# Tuning a minibinder against the penicillinase repressor

The target is the penicillinase repressor: MSKGKKVKLTDTEWKIMMLLWEESPLTVRQMEDALKEETGWTRHTIISFLKRMMEKGYIRMEEGSPARLYYPLLDKNNTVLQATRSFVKKIFDGKVGLLVSSLVESEDITENEINSMIKSLEQALVEKDGKDE

The starting design is a 67-residue helical minibinder: SEEKEIRRYLLLAMIGASQLLKQPNVDYEEYLKDIKQMKLIGQLYGNEKEKKISEEILKEFEEKAKQ

Folding the sequences together gives this model.
Amino acid sequence: MSKGKKVKLTDTEWKIMMLLWEESPLTVRQMEDALKEETGWTRHTIISFLKRMMEKGYIRMEEGSPARLYYPLLDKNNTVLQATRSFVKKIFDGKVGLLVSSLVESEDITENEINSMIKSLEQALVEKDGKDE
Amino acid sequence: SEEKEIRRYLLLAMIGASQLLKQPNVDYEEYLKDIKQMKLIGQLYGNEKEKKISEEILKEFEEKAKQ
Repeated sequence: MSKGKKVKLTDTEWKIMMLLWEESPLTVRQMEDALKEETGWTRHTIISFLKRMMEKGYIRMEEGSPARLYYPLLDKNNTVLQATRSFVKKIFDGKVGLLVSSLVESEDITENEINSMIKSLEQALVEKDGKDE
Repeated sequence: SEEKEIRRYLLLAMIGASQLLKQPNVDYEEYLKDIKQMKLIGQLYGNEKEKKISEEILKEFEEKAKQ
């Protein structure tokens, strides 16, 4: 697969890929059962998604007994890494200049600095939840 | 390793998202797909605190995007 083409999964494609990366192969019924509570997608809707994802080269299908079996073709770690990098880049290069300068200055982040960043995140979110009266 | 690097970028993404929430003229709708993706990745690679943080960030983006 060419490295030059970026894969950008839709929300739907993420949900299906996450299932297949966790356990493969899967049948349509297995995917329907796993996603029913969150999405309510019907079997027909899932089949539609799978056909399009096969056309994009994200997954493959094998005829099986008693049902067709679906396998991921996209590598999990590689796909996730590209997506996470792309989002960070969007923040840096895009519409928030203050965030770009702050994150760029800390680009050489050690594990100690990462732990400090996690602590700062926790404190920022707790302060918003601290009004529980 | 790829997993360590994924986690590093995940933490950077969560910090960037929390900074966006503090800014006044952000088009939150523009970022919703990215934030949903970040939350899913947080559920796969994050520890228990990071999973909770990623869920809360998505909730806040959804709320602000409605305004």

The site is mostly helical. Its middle is a stretch of the target from K76 to F92, where hydrophobic V80, L81, F87, V88 and I91 mix with polar N77, T84 and K90. The target's D11, W14 and M18 lie to one side, M117 and L121 to the other. The binder meets this surface mainly with its first two helices.

Every structure and effect here comes from computer prediction, and none has been confirmed by experiment. Substitutions always refer to the binder, and each variant is built on the running best and compared with it.

## Helix 1 and the central target helix

The first variant is K22R, at a helix 1 lysine with no consistent contact with the target. It leaves predicted binding about unchanged. The arginine only grazes target A124, so the position seems too peripheral for this swap to matter. The starting design remains the running best.

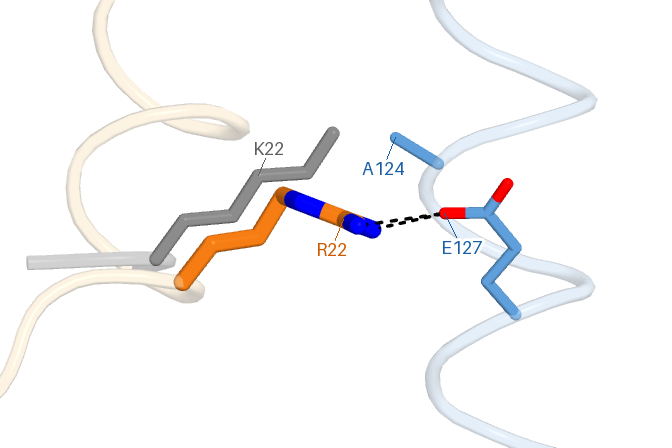
K22R near target A124 and E127, with the old side chain in gray, the new one in orange and target residues in blue. In every panel, a dashed line is a polar contact in that particular model; the text goes by what most predictions agree on, which may be fewer bonds.

Next come E2K and Y9N. The binder's E2 rests against target N77, close to the like charge of D75, while its Y9 lies across target L81, T84, R85 and V88. Given this pair, the model expects improved binding, and both are carried forward. K2 keeps N77, reaches L81 and hydrogen bonds to N78. N9 hydrogen bonds to T84 and still touches V88. Relief of charge repulsion and the new polar bonds could each help, but the two substitutions cannot be credited separately.

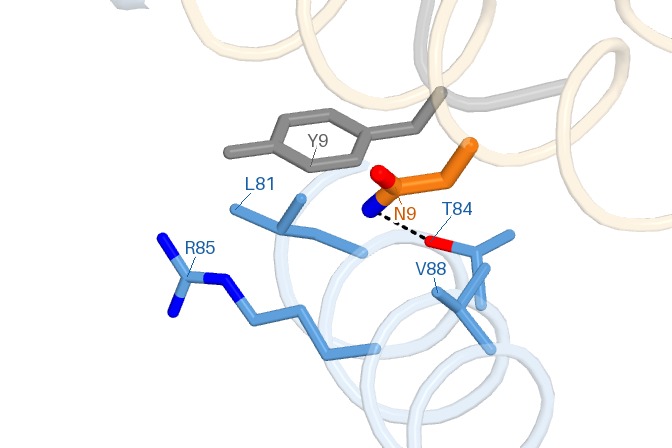
Y9N beside target L81, T84, R85 and V88.

R8Y, N9T and I41W span both helices. The binder's R8 hydrogen bonds to the target backbone at L103, V104 and S106, N9 bonds to target T84, and I41 sits against target W14, V80 and T84. With these changes, predicted affinity falls. The tryptophan extends to A83 and F87, and the tyrosine meets L103, I109 and M117. However, the hydrogen bonds from positions 8 and 9 disappear, as does the salt bridge from binder E30 to target K90. The added bulk may not repay those losses.

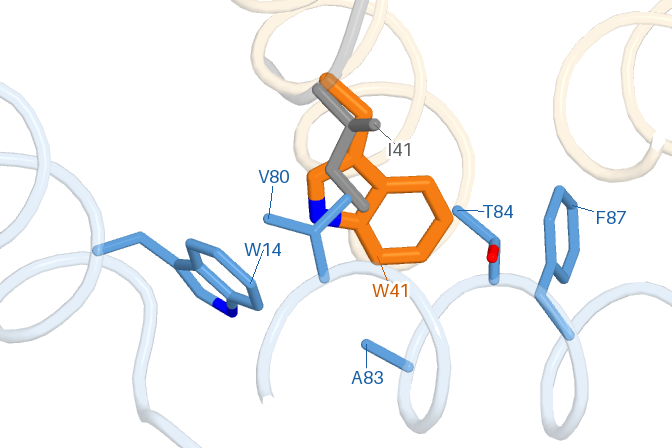
I41W among target W14, V80, A83, T84 and F87.

R8I, N9Y and L32T change the same two hydrogen-bonding residues, plus a helix 2 leucine that makes no regular target contact. Carrying them, the binder is predicted to attach less firmly. It settles in a different position, with neither I8 nor T32 engaging the target. Y9 recovers its original neighbors but lacks the bond to T84, and binder K2 leaves target L81. Simply restoring the ring's contacts is evidently not enough.

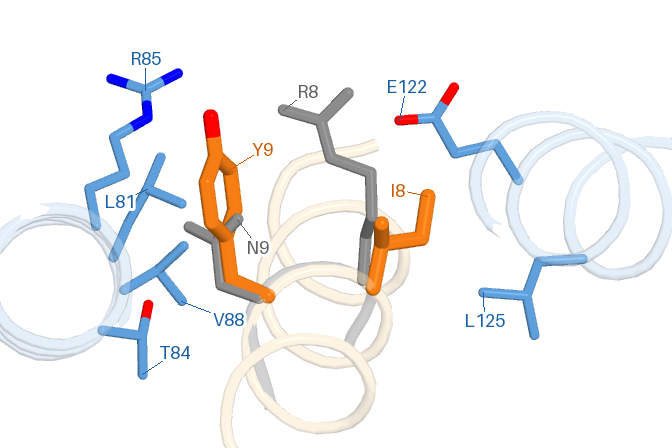
N9Y and R8I with target L81, T84, R85, V88, E122 and L125, the old binder overlaid on the new pose.

## Around target V80, F87 and K90

Y31L, M38R and Y45G all fall on helix 2. Y31 touches target K90 and hydrogen bonds to K95, M38 leans on target F87, and Y45 covers target K76 and V80 while bonding to N77. The trio greatly weakens predicted binding. The model can no longer place the binder reliably, so there are no new contacts to interpret. Plausible causes include putting a charge against F87, removing both tyrosine rings and loosening the helix with glycine.

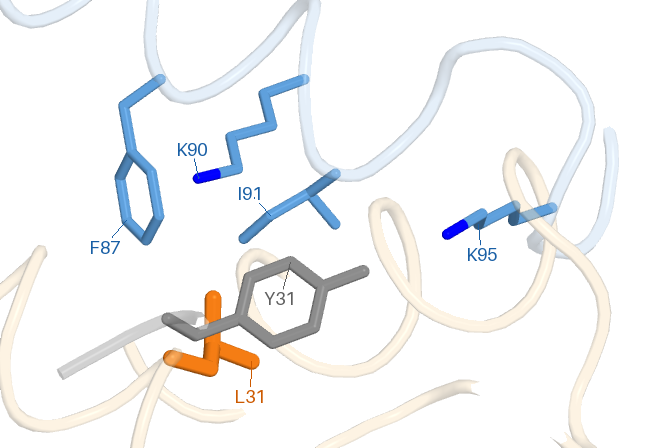
Y31L near target F87, K90, I91 and K95, with the variant superimposed on the earlier design's pose.

I6F and M38I exchange one hydrophobic residue for another. I6 nestles among target N77, V80 and L81, and M38 is again the residue against F87. Here the model expects sharply diminished binding. F6 retains only V80, although I38 touches both T84 and F87. Nearby, binder K2 loses L81 and N9 loses V88. The ring may fit poorly enough to disturb helix 1, though the branched isoleucine could also be responsible.

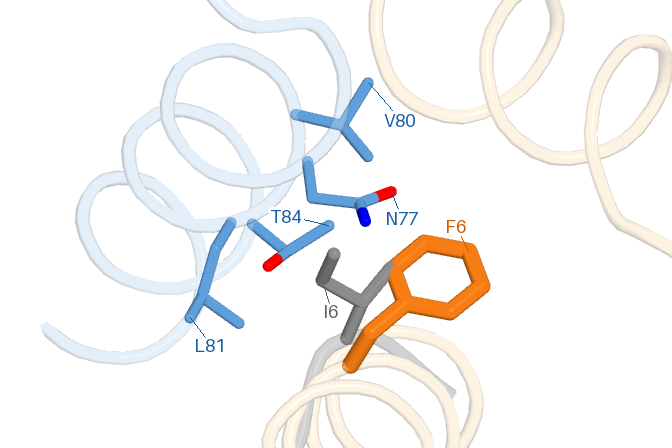
I6F beside target N77, V80, L81 and T84.

A13L enlarges a helix 1 alanine that touches target F87. Predicted affinity holds roughly steady, and the substitution is not kept. The leucine adds T84 and V88, but binder L12 trades V88 for F92 and binder I41 loses target W14. The gains and losses may cancel.

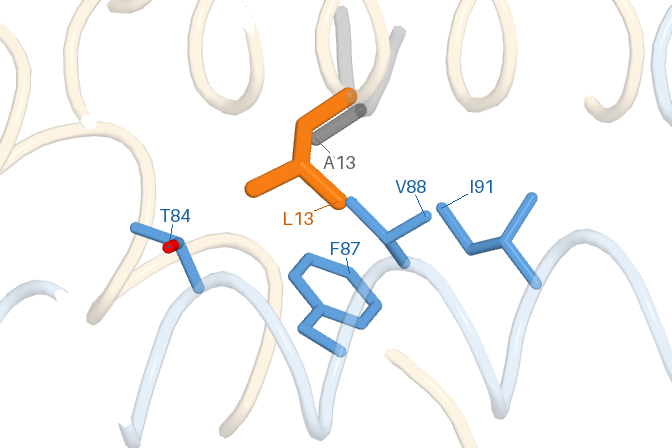
A13L among target T84, F87, V88 and I91.

E30D shortens a helix 2 glutamate that lies against target K90 and holds it through a salt bridge and a backbone hydrogen bond. The binder is predicted to attach about as firmly as before. Aspartate gives up the close side-chain contact but keeps both polar links, which suggests that they matter more than length. E30 stays.

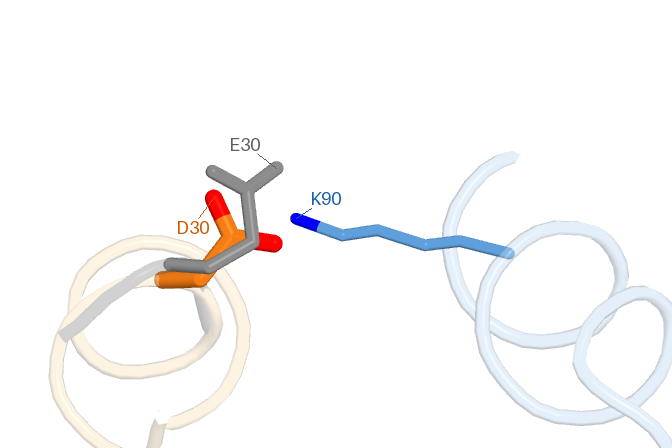
E30D next to target K90.

A13F puts a ring in place of the alanine beside target F87. This leaves predicted binding essentially unchanged. The phenylalanine still contacts just F87, with small additions elsewhere, such as binder Y31 reaching target I91. Position 13 appears to tolerate bulk without profiting from it here, and alanine remains.

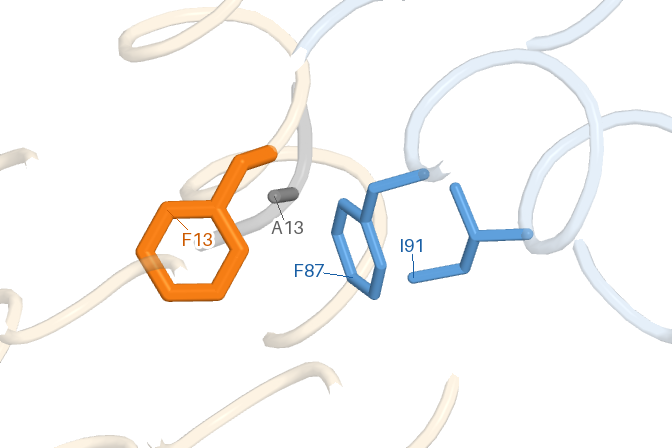
A13F near target F87 and I91.

## The two ends of helix 1

R8T shortens the arginine that bonds to the target backbone around V104 and touches I109. Given this substitution alone, the model expects improved binding, and it joins the running best. The binder resettles, with T8 against target S116 and M117. Binder L12 gains F92, I15 exchanges L121 for S102, and Q19 reaches L98. The arginine's hydrogen bonds are therefore dispensable. A small residue may let helix 1 seat better against M117, whereas the larger tyrosine and isoleucine were tried only alongside other changes.

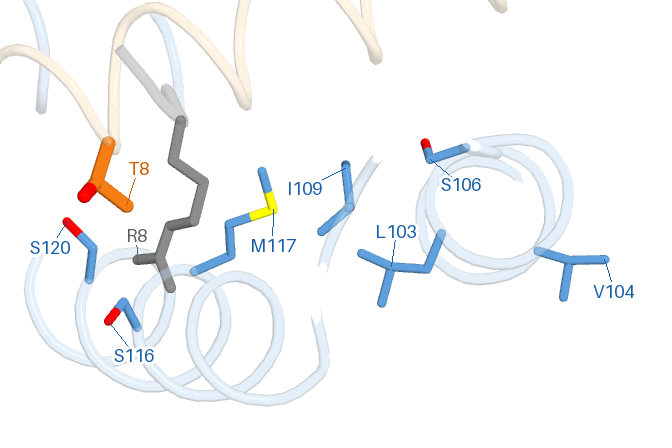
R8T with target L103, V104, S106, I109, S116, M117 and S120.

E3S replaces a glutamate near the start of helix 1 that only brushes target N77. Predicted affinity falls. The serine has no lasting target contact, and binder L12 picks up L121. These contacts do not explain the decline, though serine's weaker preference for helices might contribute.

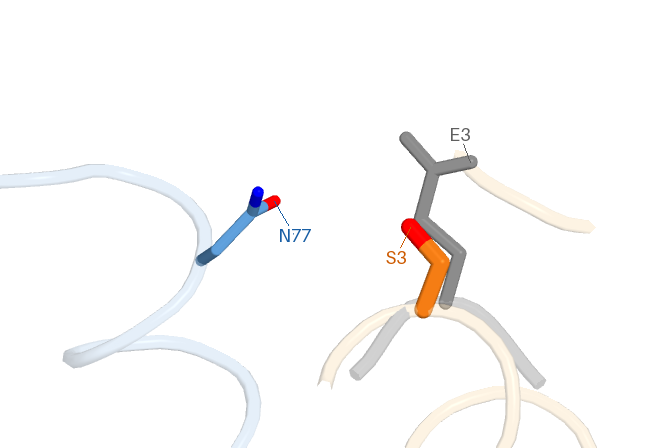
E3S near target N77.

N9Y, Q19E and K22R come next. N9 bonds to target T84, Q19 touches target L98, S101 and S102 and bonds to E105, and K22 now forms a salt bridge with that same E105. With all three, the binder is predicted to attach less firmly. Y9 spreads out to S120 and A124, hydrogen bonding to R85 and the S120 backbone, and R22 preserves the bridge. But the T84 bond is gone, and E19, despite bonding to S102, brings a negative charge close to E105. Either could outweigh the tyrosine's broader reach.

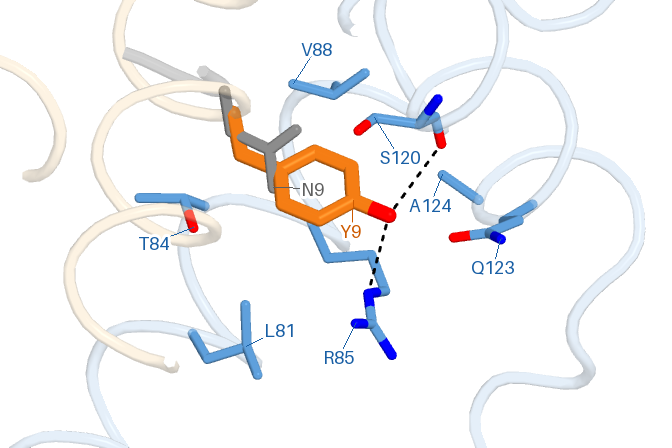
N9Y with target L81, T84, R85, V88, S120, Q123 and A124.

## The W14 flank and the central helix

K2R, L40F and I41L are tried together. K2 touches target N77 and L81 and bonds to N78. On helix 2, L40 meets target M18, and I41 meets target W14, V80 and T84. The combination weakens predicted binding. R2 gains a salt bridge to D75 and F40 adds target K15, but R2 lets go of N77 and L41 of T84. Those central contacts may be worth more than the peripheral gains, though no single cause is isolated.

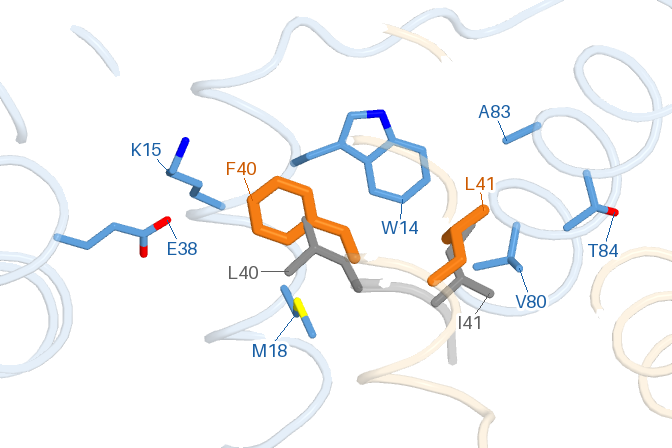
I41L and L40F with target W14, K15, M18, E38, V80, A83 and T84.

N9Q and Q19W lengthen the asparagine bonded to target T84 and replace the glutamine bonded to target E105. The model expects greatly diminished binding. Q9 touches T84 and R85, and W19 lies against K95 and L98, but neither keeps its hydrogen bond. Binder L12 also slips from F92 toward S120 and L121. Glutamine may be too long to reproduce asparagine's geometry, or the tryptophan may displace the helix.

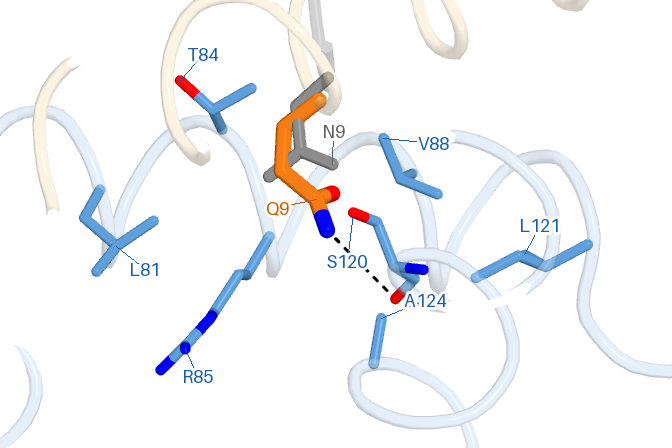
N9Q with target L81, T84, R85, V88, S120, L121 and A124.

A13L returns, now with K36R and L44S. A13 touches target F87, K36 has no regular partner, and L44 rests on target M18 and K76. Predicted affinity rises, and all three enter the running best. L13 again contacts T84, F87 and V88. R36 forms a salt bridge with target D11, while S44 keeps M18 and hydrogen bonds to K76. Since A13L alone made little difference, the new polar links are an attractive explanation, but the leucine could contribute in this altered setting.

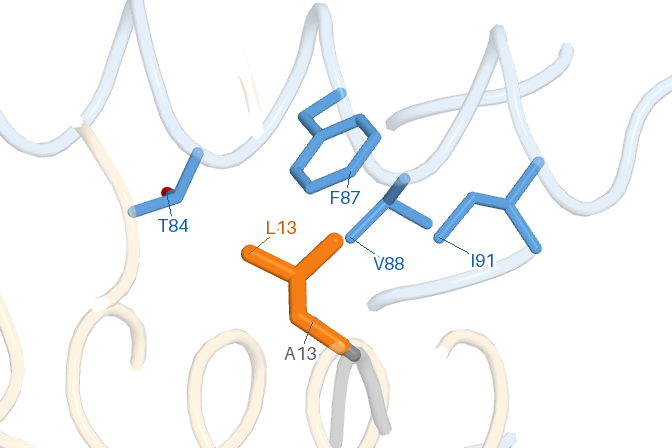
A13L beside target T84, F87, V88 and I91.

D34V and I35F alter neighbors on helix 2. Both original residues touch target F87, and D34 also forms a salt bridge with K90. The binder is predicted to attach with about equal firmness, so neither is kept. It sits somewhat differently, with V34 against F87 and K90 and F35 against I91. New hydrophobic contact may offset the loss of the bridge and of binder E30's backbone bond to K90.

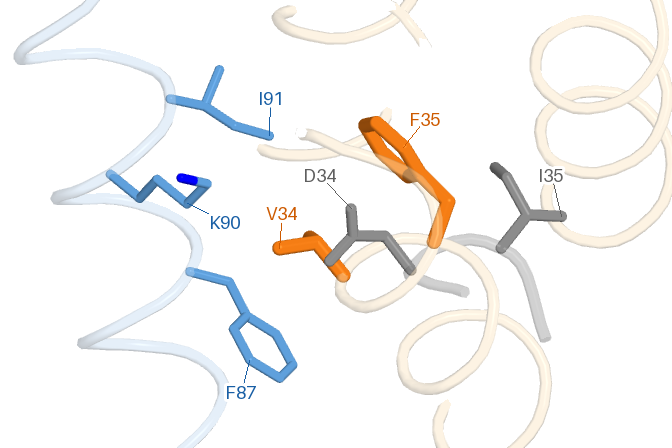
D34V and I35F with target F87, K90 and I91.

## What this target wants

The best design overall carries E2K, R8T, Y9N, A13L, K36R and L44S. It has a confidently modelled interface and is predicted to bind far better than the start: SKEKEIRTNLLLLMIGASQLLKQPNVDYEEYLKDIRQMKLIGQSYGNEKEKKISEEILKEFEEKAKQ

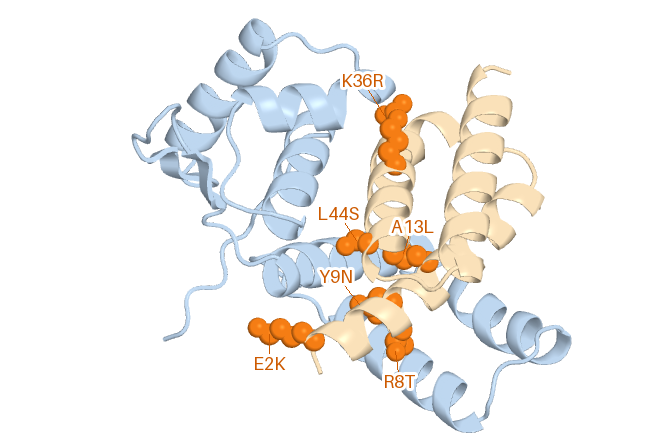
The final complex, with the target in pale blue, the binder in pale orange and side chains that differ from the start as orange spheres.

The predictions favor a hydrophobic center with closely matched shapes. Binder I6, I41 and Y45 cover the region around target V80. Binder L13, Y31, I35 and M38 surround target F87, and L12 reaches target V88, F92, M117 and L121. Position 13 accepts several sizes, while variants that change I6, M38 or I41 all fare worse, though always with accompanying substitutions.

On helix 1, the favored choices are a small threonine at 8 facing target M117, asparagine at 9 bonding to target T84, and lysine at 2 by target N78. The threonine has the clearest evidence, having helped by itself. On helix 2, the model favors arginine at 36 for target D11, serine at 44 for target K76, and an acid of either length at 30 for target K90.

The predictions argue against placing acids near target D75 or E105, giving up the T84 hydrogen bond, swapping binder E3 for serine, or stripping helix 2 of its tyrosines and methionine together. They also give little reason to add aromatic rings just to touch more of the target, since no variant that introduces one improves predicted binding.